The binder covers an exposed strand of 3-dehydroquinate dehydratase, the loops at either end of it, and the largely nonpolar face of a neighboring helix.

Target sequence: MTVLVLNGPNLNLLGTREPEHYGSHTLADIDARLLALGKELGVAVESFQSNAEHELVGRVQQAPAAGVKFIIINPAAFTHTSVALRDALAAVQIPFIEVHLSNVIAGLGPIGYELAMRAAAVRLKASI

Starting 63-residue minibinder: QEDDEDEDYLRFFNPETGKLSRMPFTKEDEDIILAILSNPDPDEEAEKYEAEAAERRRRRRRQ

Predicted complex (target, then binder):
């Protein structure tokens, strides 16, 4: 079973602004944590980040054929602005958790992603 | 009217019902997300926890 982690615009900059003052995790750090957590939980994890709406929409459309059974998505600025992304997510009929972090640079860091991954694994096991 | 911008949360999409449900979290609520997603009716469970979380946010603002 594969969990797809999608990250929207500007999340490639996580952890790069003043890390010594704010302490933060890069997106690469988060992806590595989620990959390791997926191994512990018995799920495969794939990650994708894009600043381009059509790349995120396309990846969502490909998710069923790629064997994706759960999506974790932080759409960033597209949360309220991309009808196309919202419609693609609804159309593929894959359960997903949307991650909303009020302050991505100084907030809870990767905790929301980690909880989302644990919840995805629990949900996939409960559907047996 | 909410201060949703000041709070971290997750939203779960249930493809069986088409509902997108808010699941608030804080350090003291970490197990709430797991309880919701393990439930046979995660939409209803999420609604219960969100109502409790909204009440806690209301109390904090009064104090």
């Amino acid at each position: 079973m594969t969990v797809l982690v999608l990250n929207g615009p500007n999340l490639n900059l996580l952890g790069t602004r003043e890390p010594e003052h704010y302490g933060s995790h890069t997106l690469a750090d988060i992806d590595a944590r989620l990959l390791a957590l997926g191994k512990e939980l018995g799920v495969a994890v794939e990650s994708f980040q894009s600043n381009a709406e059509h790349e995120l929409v396309g990846r969502v459309q490909q998710a069923p054929a790629a064997g994706v059974k759960f999506i974790i998505i932080n759409p960033a600025a597209f949360t309220h602005t991309s009808v196309a992304l919202r419609d693609a997510l609804a159309a593929v009929q894959i359960p997903f958790i949307e991650v909303h972090l009020s302050n991505v640079i100084a907030g809870l860091g990767p905790i929301g992603y980690e909880l989302a991954m644990r919840a995805a694994a629990v949900r996939l096991k409960a559907s047996i | 009217q909410e201060d949703d911008e000041d709070e971290d949360y997750l939203r779960f999409f249930n493809p069986e019902t088409g509902k997108l449900s808010r699941m608030p979290f804080t350090k003291e609520d970490e197990d709430i997300i797991l309880a919701i997603l393990s439930n046979p009716d995660p939409d209803e469970e999420a609604e219960k926890y969100e109502a409790e979380a909204a009440e806690r946010r209301r109390r904090r603002r009064r104090q």

The binder's first strand pairs with target residues Phe96 to His100, while its second helix lies along target Leu115 to Arg123. All structures and binding effects described here are predicted by computation, and none is measured. Each mutant carries one or two swaps in the incumbent, the best binder so far, and is compared with it.

## Mutant 1: E50M

Problem: Binder Glu50, in the third helix, has no lasting target contact. Give me a call on E50M: keep, cut, or indifferent?

Solution: Cut; predicted binding worsens. Methionine does not engage the target either. Elsewhere, contacts shift, with binder Phe13 leaving target Ala90, but they offer no clear explanation.

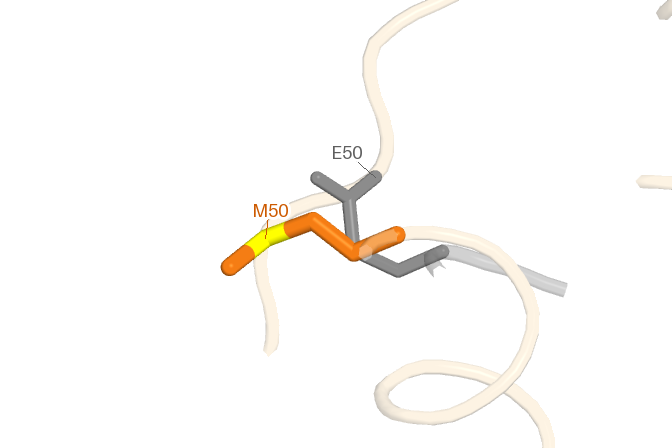
E50M, with the old side chain gray and the new one orange; target residues, blue in close-ups, are too distant to appear here. In every panel, a dashed line is a polar contact in that particular model; the discussion ignores those that don't recur across predictions.

## Mutant 2: L37W

Problem: Binder Leu37, in the second helix, rests against target Ala119 and Arg123, and its backbone hydrogen-bonds to that arginine. What is the expected binding outcome of L37W?

Solution: Probably diminished binding. Tryptophan keeps both neighbors and reaches target Ile97, but the hydrogen bond disappears and binder Pro42 leaves target Arg123. The bulky ring may disturb the fit around the arginine.

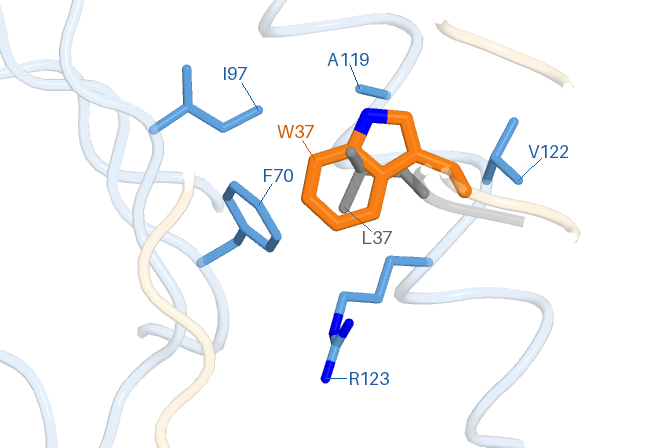
L37W with target Phe70, Ile97, Ala119, Val122 and Arg123.

## Mutant 3: L37T

Problem: The same leucine, beside target Ala119 and Arg123, becomes smaller and more polar. True or false: with L37T, predicted binding falls below the incumbent's.

Solution: True, it is predicted to bind less well. Threonine touches target Ile97 and Ala119 and retains the backbone hydrogen bond, but no longer packs against Arg123. Binder Asn39 and Pro42 also lose that arginine. Leucine's intermediate size seems to suit this site.

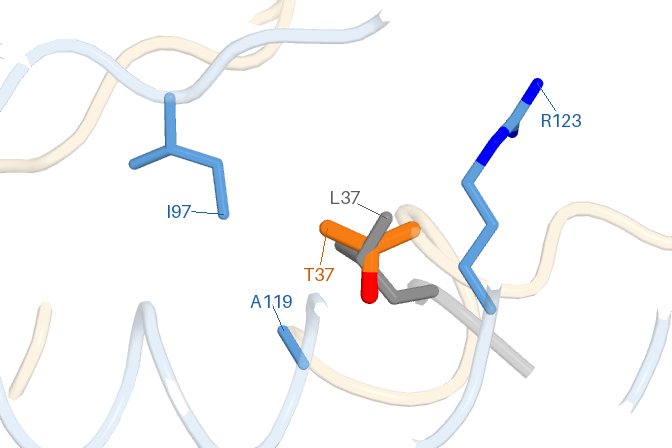
L37T with target Ile97, Ala119 and Arg123.

## Mutant 4: Y9N

Problem: Binder Tyr9, in the first strand, lies against target His100, and their backbones share a hydrogen bond. Keep, cut, or indifferent on Y9N?

Solution: Cut; predicted binding worsens sharply. No reliable bound arrangement emerges, so the new contacts are unknown. Asparagine lacks the broad ring and is less suited to strands, either of which could matter.

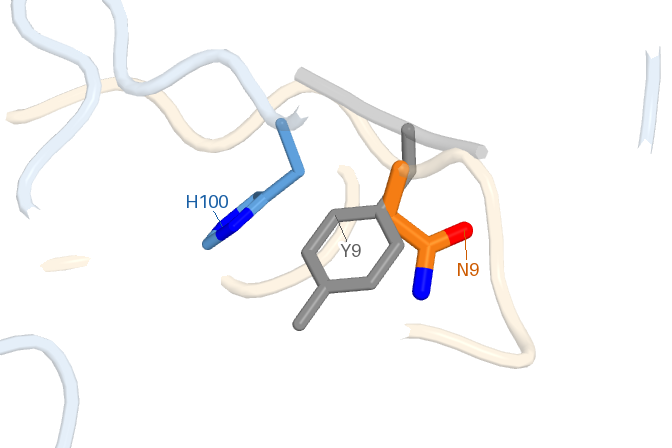
Y9N with target His100.

## Mutant 5: T17S and E30P

Problem: Binder Thr17 sits in a loop without a stable target contact, while Glu30, in the second helix, touches target Leu115. What is the expected outcome of T17S with E30P?

Solution: Probably improved binding, and this mutant becomes the incumbent. Binder Ser17 stays off the target, Pro30 keeps the contact with target Leu115, and binder Lys27 now meets target Ile111. A nonpolar proline may suit the leucine better than a charged side chain does, though neither swap is tested alone.

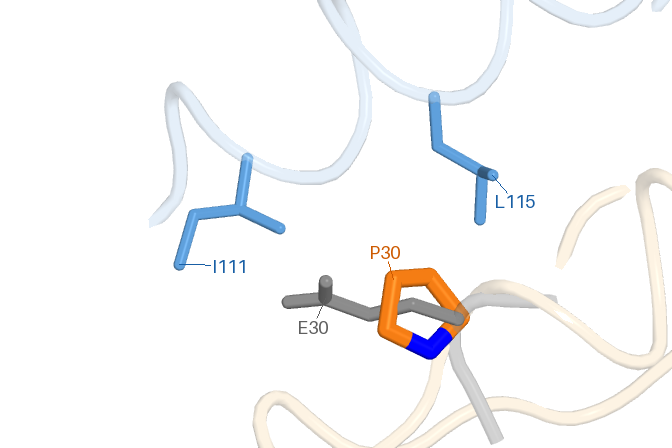
E30P with target Ile111 and Leu115.

## Mutant 6: S21E

Problem: Binder Ser21, in the second strand, has no regular partner on the target. True or false: S21E is expected to weaken binding.

Solution: True, predicted binding is far weaker, and the binder cannot be placed with confidence. The old contacts do not explain the loss.

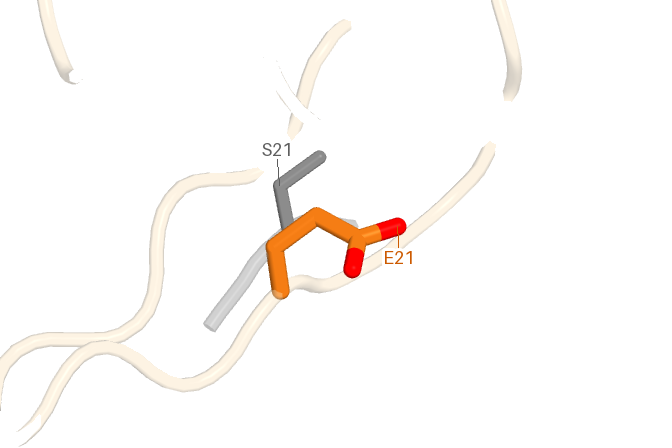
S21E, with no target residue near enough to show.

## Mutant 7: R11L and P15Y

Problem: Binder Arg11, in the first strand, holds target Glu98 through backbone pairing, packing and a salt bridge. Binder Pro15, in the following loop, touches target Gln93 and Pro95. Your call on R11L with P15Y: keep, cut, or indifferent?

Solution: Cut; modelled binding is much worse, with no dependable complex. Leucine cannot form the salt bridge, and tyrosine may crowd the target loop, but their effects cannot be separated.

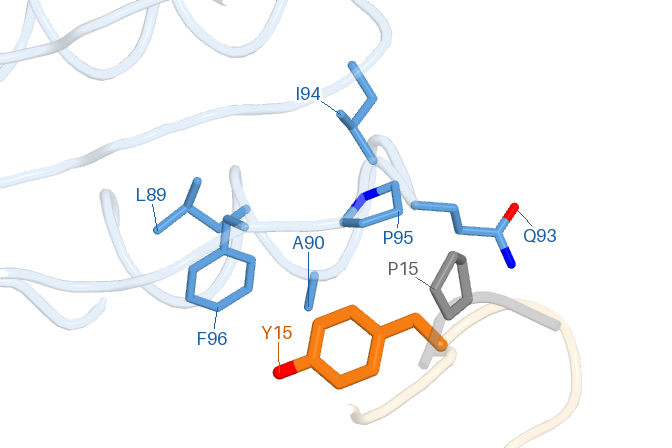
P15Y with nearby target residues, including Gln93, Pro95 and Phe96.

## Mutant 8: K27L and N39A

Problem: In the binder's loops, Lys27 touches target Ile111, and the backbone of Asn39 hydrogen-bonds to target Arg123. What binding outcome is expected of K27L with N39A?

Solution: Probably greatly diminished binding. Binder Leu27 finds no lasting contact, and although Ala39 preserves the hydrogen bond, Pro42 slips off target Arg123. Either swap may reshape its loop; extra hydrophobicity does not guarantee packing.

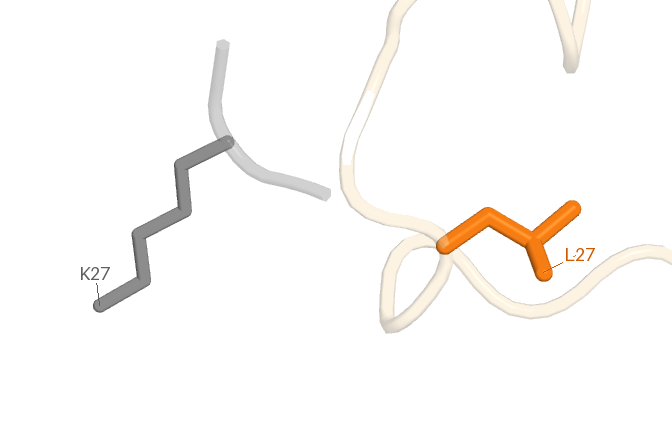
K27L, with the old binder overlaid on the new pose and no target residue in range.

## Mutant 9: R11Q and P40Q

Problem: Binder Arg11 forms its salt bridge with target Glu98, while binder Pro40, in a loop, grazes target Arg123. True or false: with R11Q and P40Q, predicted binding falls short of the incumbent's.

Solution: True, it is predicted to bind less well. Binder Gln11 keeps the backbone pairing and hydrogen-bonds to target Glu98, while binder Gln40 remains marginal. Losing the charge pair is a plausible cause, though removing the proline may contribute.

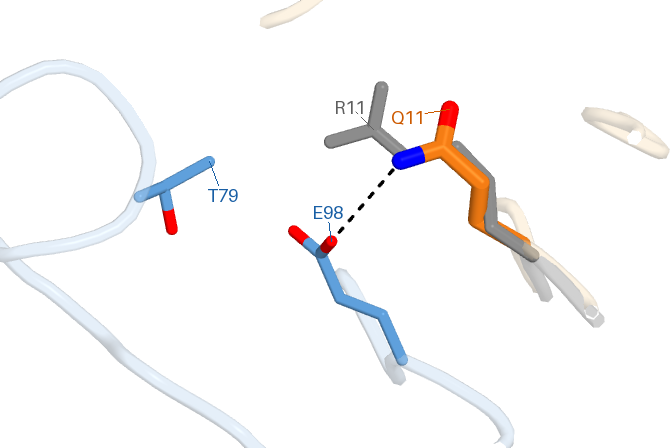
R11Q with target Thr79 and Glu98.

## Mutant 10: D3E and P30E

Problem: Binder Asp3, in the first helix, makes no persistent contact, and Pro30 rests on target Leu115. Keep, cut, or indifferent on D3E with P30E?

Solution: Cut; computed binding worsens. The restored Glu30 touches target Leu115 and even forms a salt bridge with Arg118, but binder Leu10 loses that leucine. An exposed salt bridge may earn little. The result fits a preference for proline here, although a second swap again clouds the comparison.

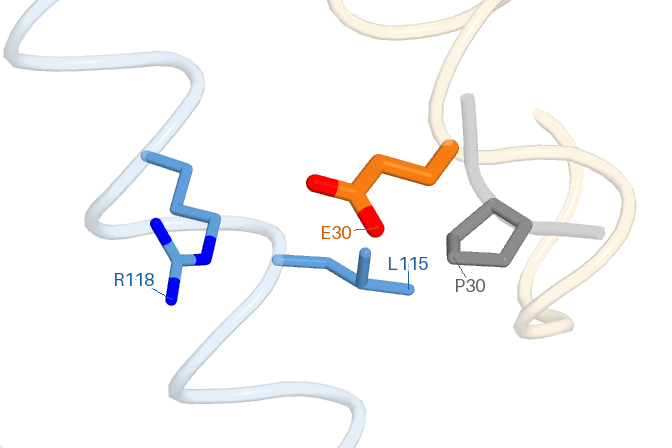
P30E with target Leu115 and Arg118.

## Mutant 11: F13I

Problem: Binder Phe13, in the first strand, meets target Phe96 through both backbone pairing and packing. What is the expected binding outcome of F13I?

Solution: Probably much weaker binding, and no trustworthy placement is found. Isoleucine is nonpolar and comfortable in strands, so the loss suggests that the aromatic ring's shape or reach matters.

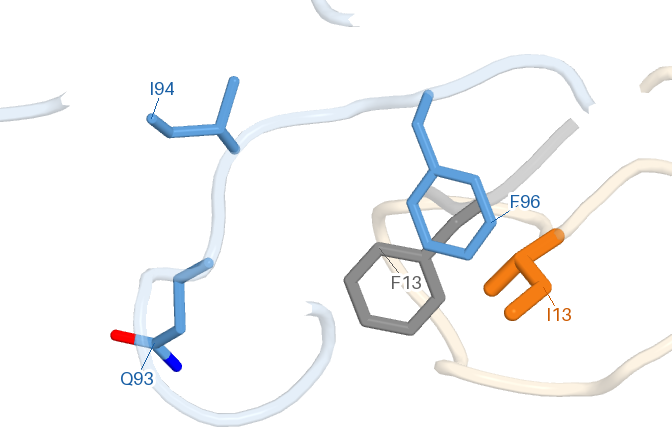
F13I with target Gln93, Ile94 and Phe96.

## Mutant 12: F13A and L34E

Problem: Binder Phe13 lies against target Phe96, and binder Leu34, in the second helix, covers target Leu115, Arg118 and Ala119. True or false: F13A with L34E lowers predicted binding.

Solution: True, and by a wide margin, leaving no credible modelled complex. Alanine removes the ring, while glutamate brings charge to a mostly nonpolar patch. Either could be responsible.

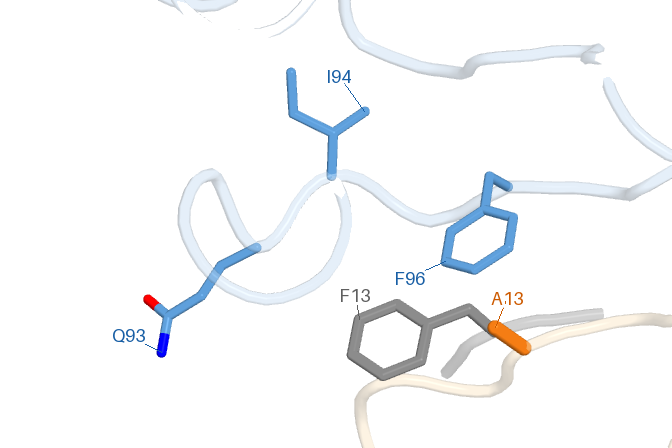
F13A with target Gln93, Ile94 and Phe96.

## Mutant 13: S38T and P42V

Problem: Binder Ser38, in the second helix, only brushes target Val122 and Arg123. Binder Pro42, in the third, leans on that arginine. Give me a call on S38T with P42V: keep, cut, or indifferent?

Solution: Indifferent; predicted binding is about flat, so the incumbent stays. Threonine settles against target Ala119 and Val122, while valine scarcely reaches Arg123. The gain and loss may cancel.

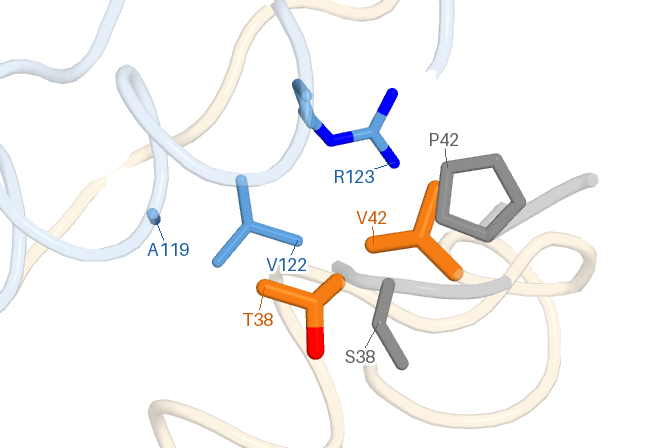
S38T and P42V with target Ala119, Val122 and Arg123.

## Mutant 14: E7H and F25E

Problem: Binder Glu7, in the first strand, skims target His100 and Ser102. Binder Phe25, in a loop, covers target Leu101, Gly112 and Leu115. What is the expected outcome of E7H with F25E?

Solution: Probably diminished binding. Binder His7 stays peripheral, and Glu25 holds none of the ring's contacts. Uncovering this hydrophobic patch is the likelier cause, though it is not isolated.

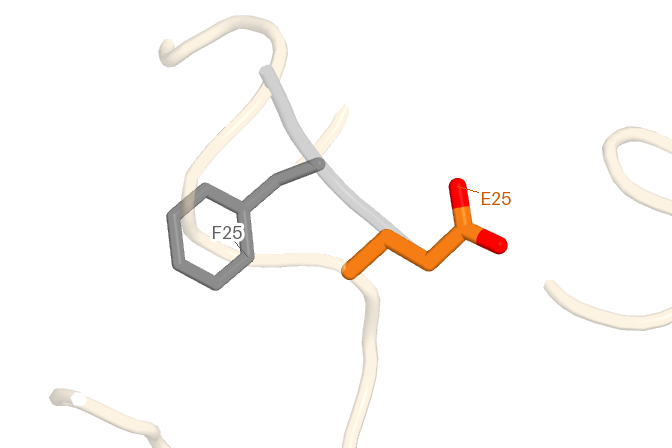
F25E, with the old binder overlaid on the new pose and no target residue close enough to draw.

## Mutant 15: Y9S and P15V

Problem: Binder Tyr9 lies against target His100, and binder Pro15 against target Gln93 and Pro95. True or false: with Y9S and P15V, predicted binding drops below the incumbent's.

Solution: True, it is predicted to bind far less well. Valine retains proline's partners, while serine keeps the backbone bond but loses the packing on target His100. Together with Y9N, this points toward the missing ring, without clearing P15V.

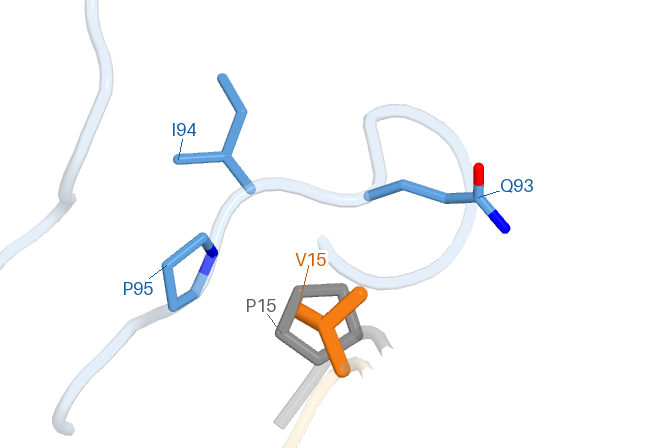
P15V with target Gln93, Ile94 and Pro95.

## Mutant 16: D8P

Problem: Binder Asp8, early in the first strand, touches target Leu101 and hydrogen-bonds to the backbone and side chain of Ser102. Keep, cut, or indifferent on D8P?

Solution: Keep; predicted binding improves, making this the incumbent. Proline trades those contacts for packing against target Leu108, and binder Tyr9 loses its backbone bond to target His100. Nonpolar contact and a stiffer backbone may outweigh hydrogen bonds that water can also supply.

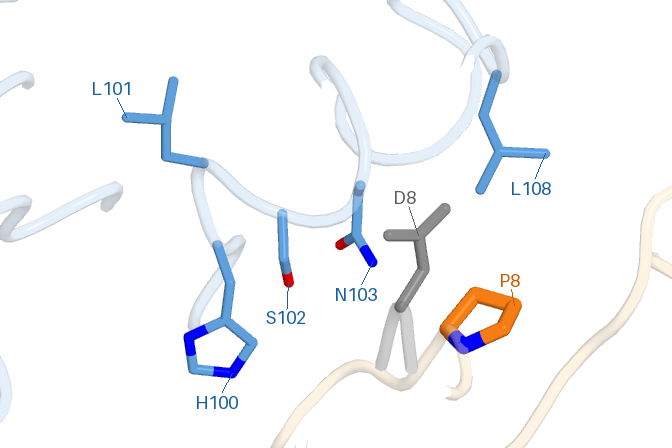
D8P with target His100, Leu101, Ser102, Asn103 and Leu108.

## Mutant 17: L20M and P42V

Problem: Binder Leu20, in the second strand, touches target Phe96, and binder Pro42 meets target Arg123. What binding outcome is expected of L20M with P42V?

Solution: Probably diminished binding. Methionine still reaches target Phe96, while valine again only grazes Arg123. Methionine's flexibility may carry a cost, or P42V may hurt without S38T to offset it.

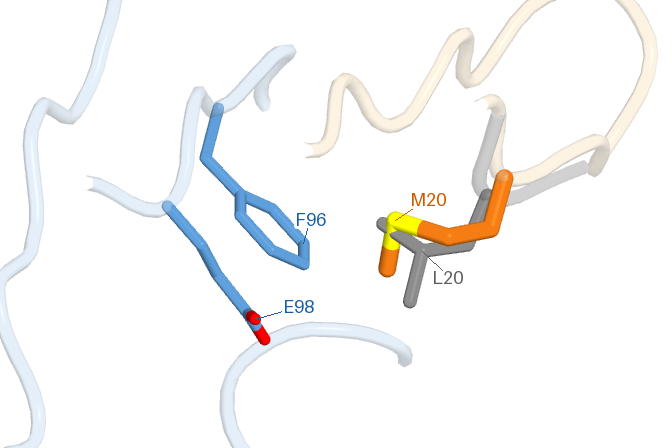
L20M with target Phe96 and Glu98.

## The resulting design

The best design is mutant 16, which carries D8P, T17S and E30P. It is predicted to bind far better than the start, with a confidently modelled interface.

Final sequence: QEDDEDEPYLRFFNPESGKLSRMPFTKEDPDIILAILSNPDPDEEAEKYEAEAAERRRRRRRQ

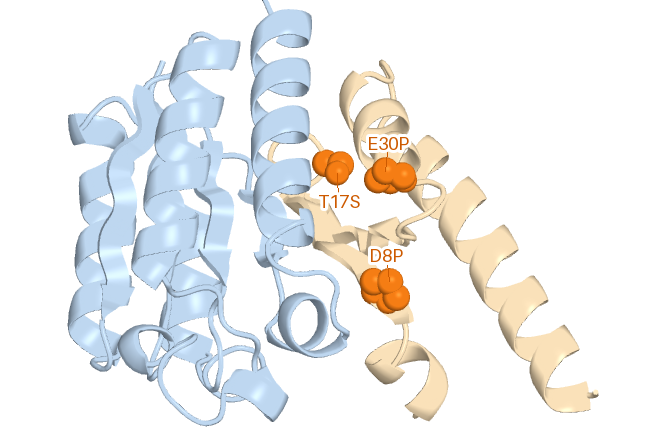
The final complex, with the target pale blue, the binder pale orange and side chains that differ from the start as orange spheres.

## What this target wants

Along the target's exposed strand, the predictions favor a paired binder strand with aromatic rings at positions 9 and 13, against target His100 and Phe96. Single swaps support both. Paired swaps suggest keeping arginine at binder position 11, opposite target Glu98.

Over the target's helix and adjoining loop, they favor well-fitted nonpolar side chains. The clearest cases are binder Pro8 against target Leu108, and binder Leu37 against target Ala119 and Arg123. Binder Phe25, Pro30 and Leu34 also appear useful, though their evidence comes from paired swaps.

The predictions argue against removing the strand's rings, putting glutamate on the nonpolar patch, or making binder position 37 much bulkier or smaller and more polar. Positions away from the interface deserve care too, since S21E and E50M each weaken predicted binding.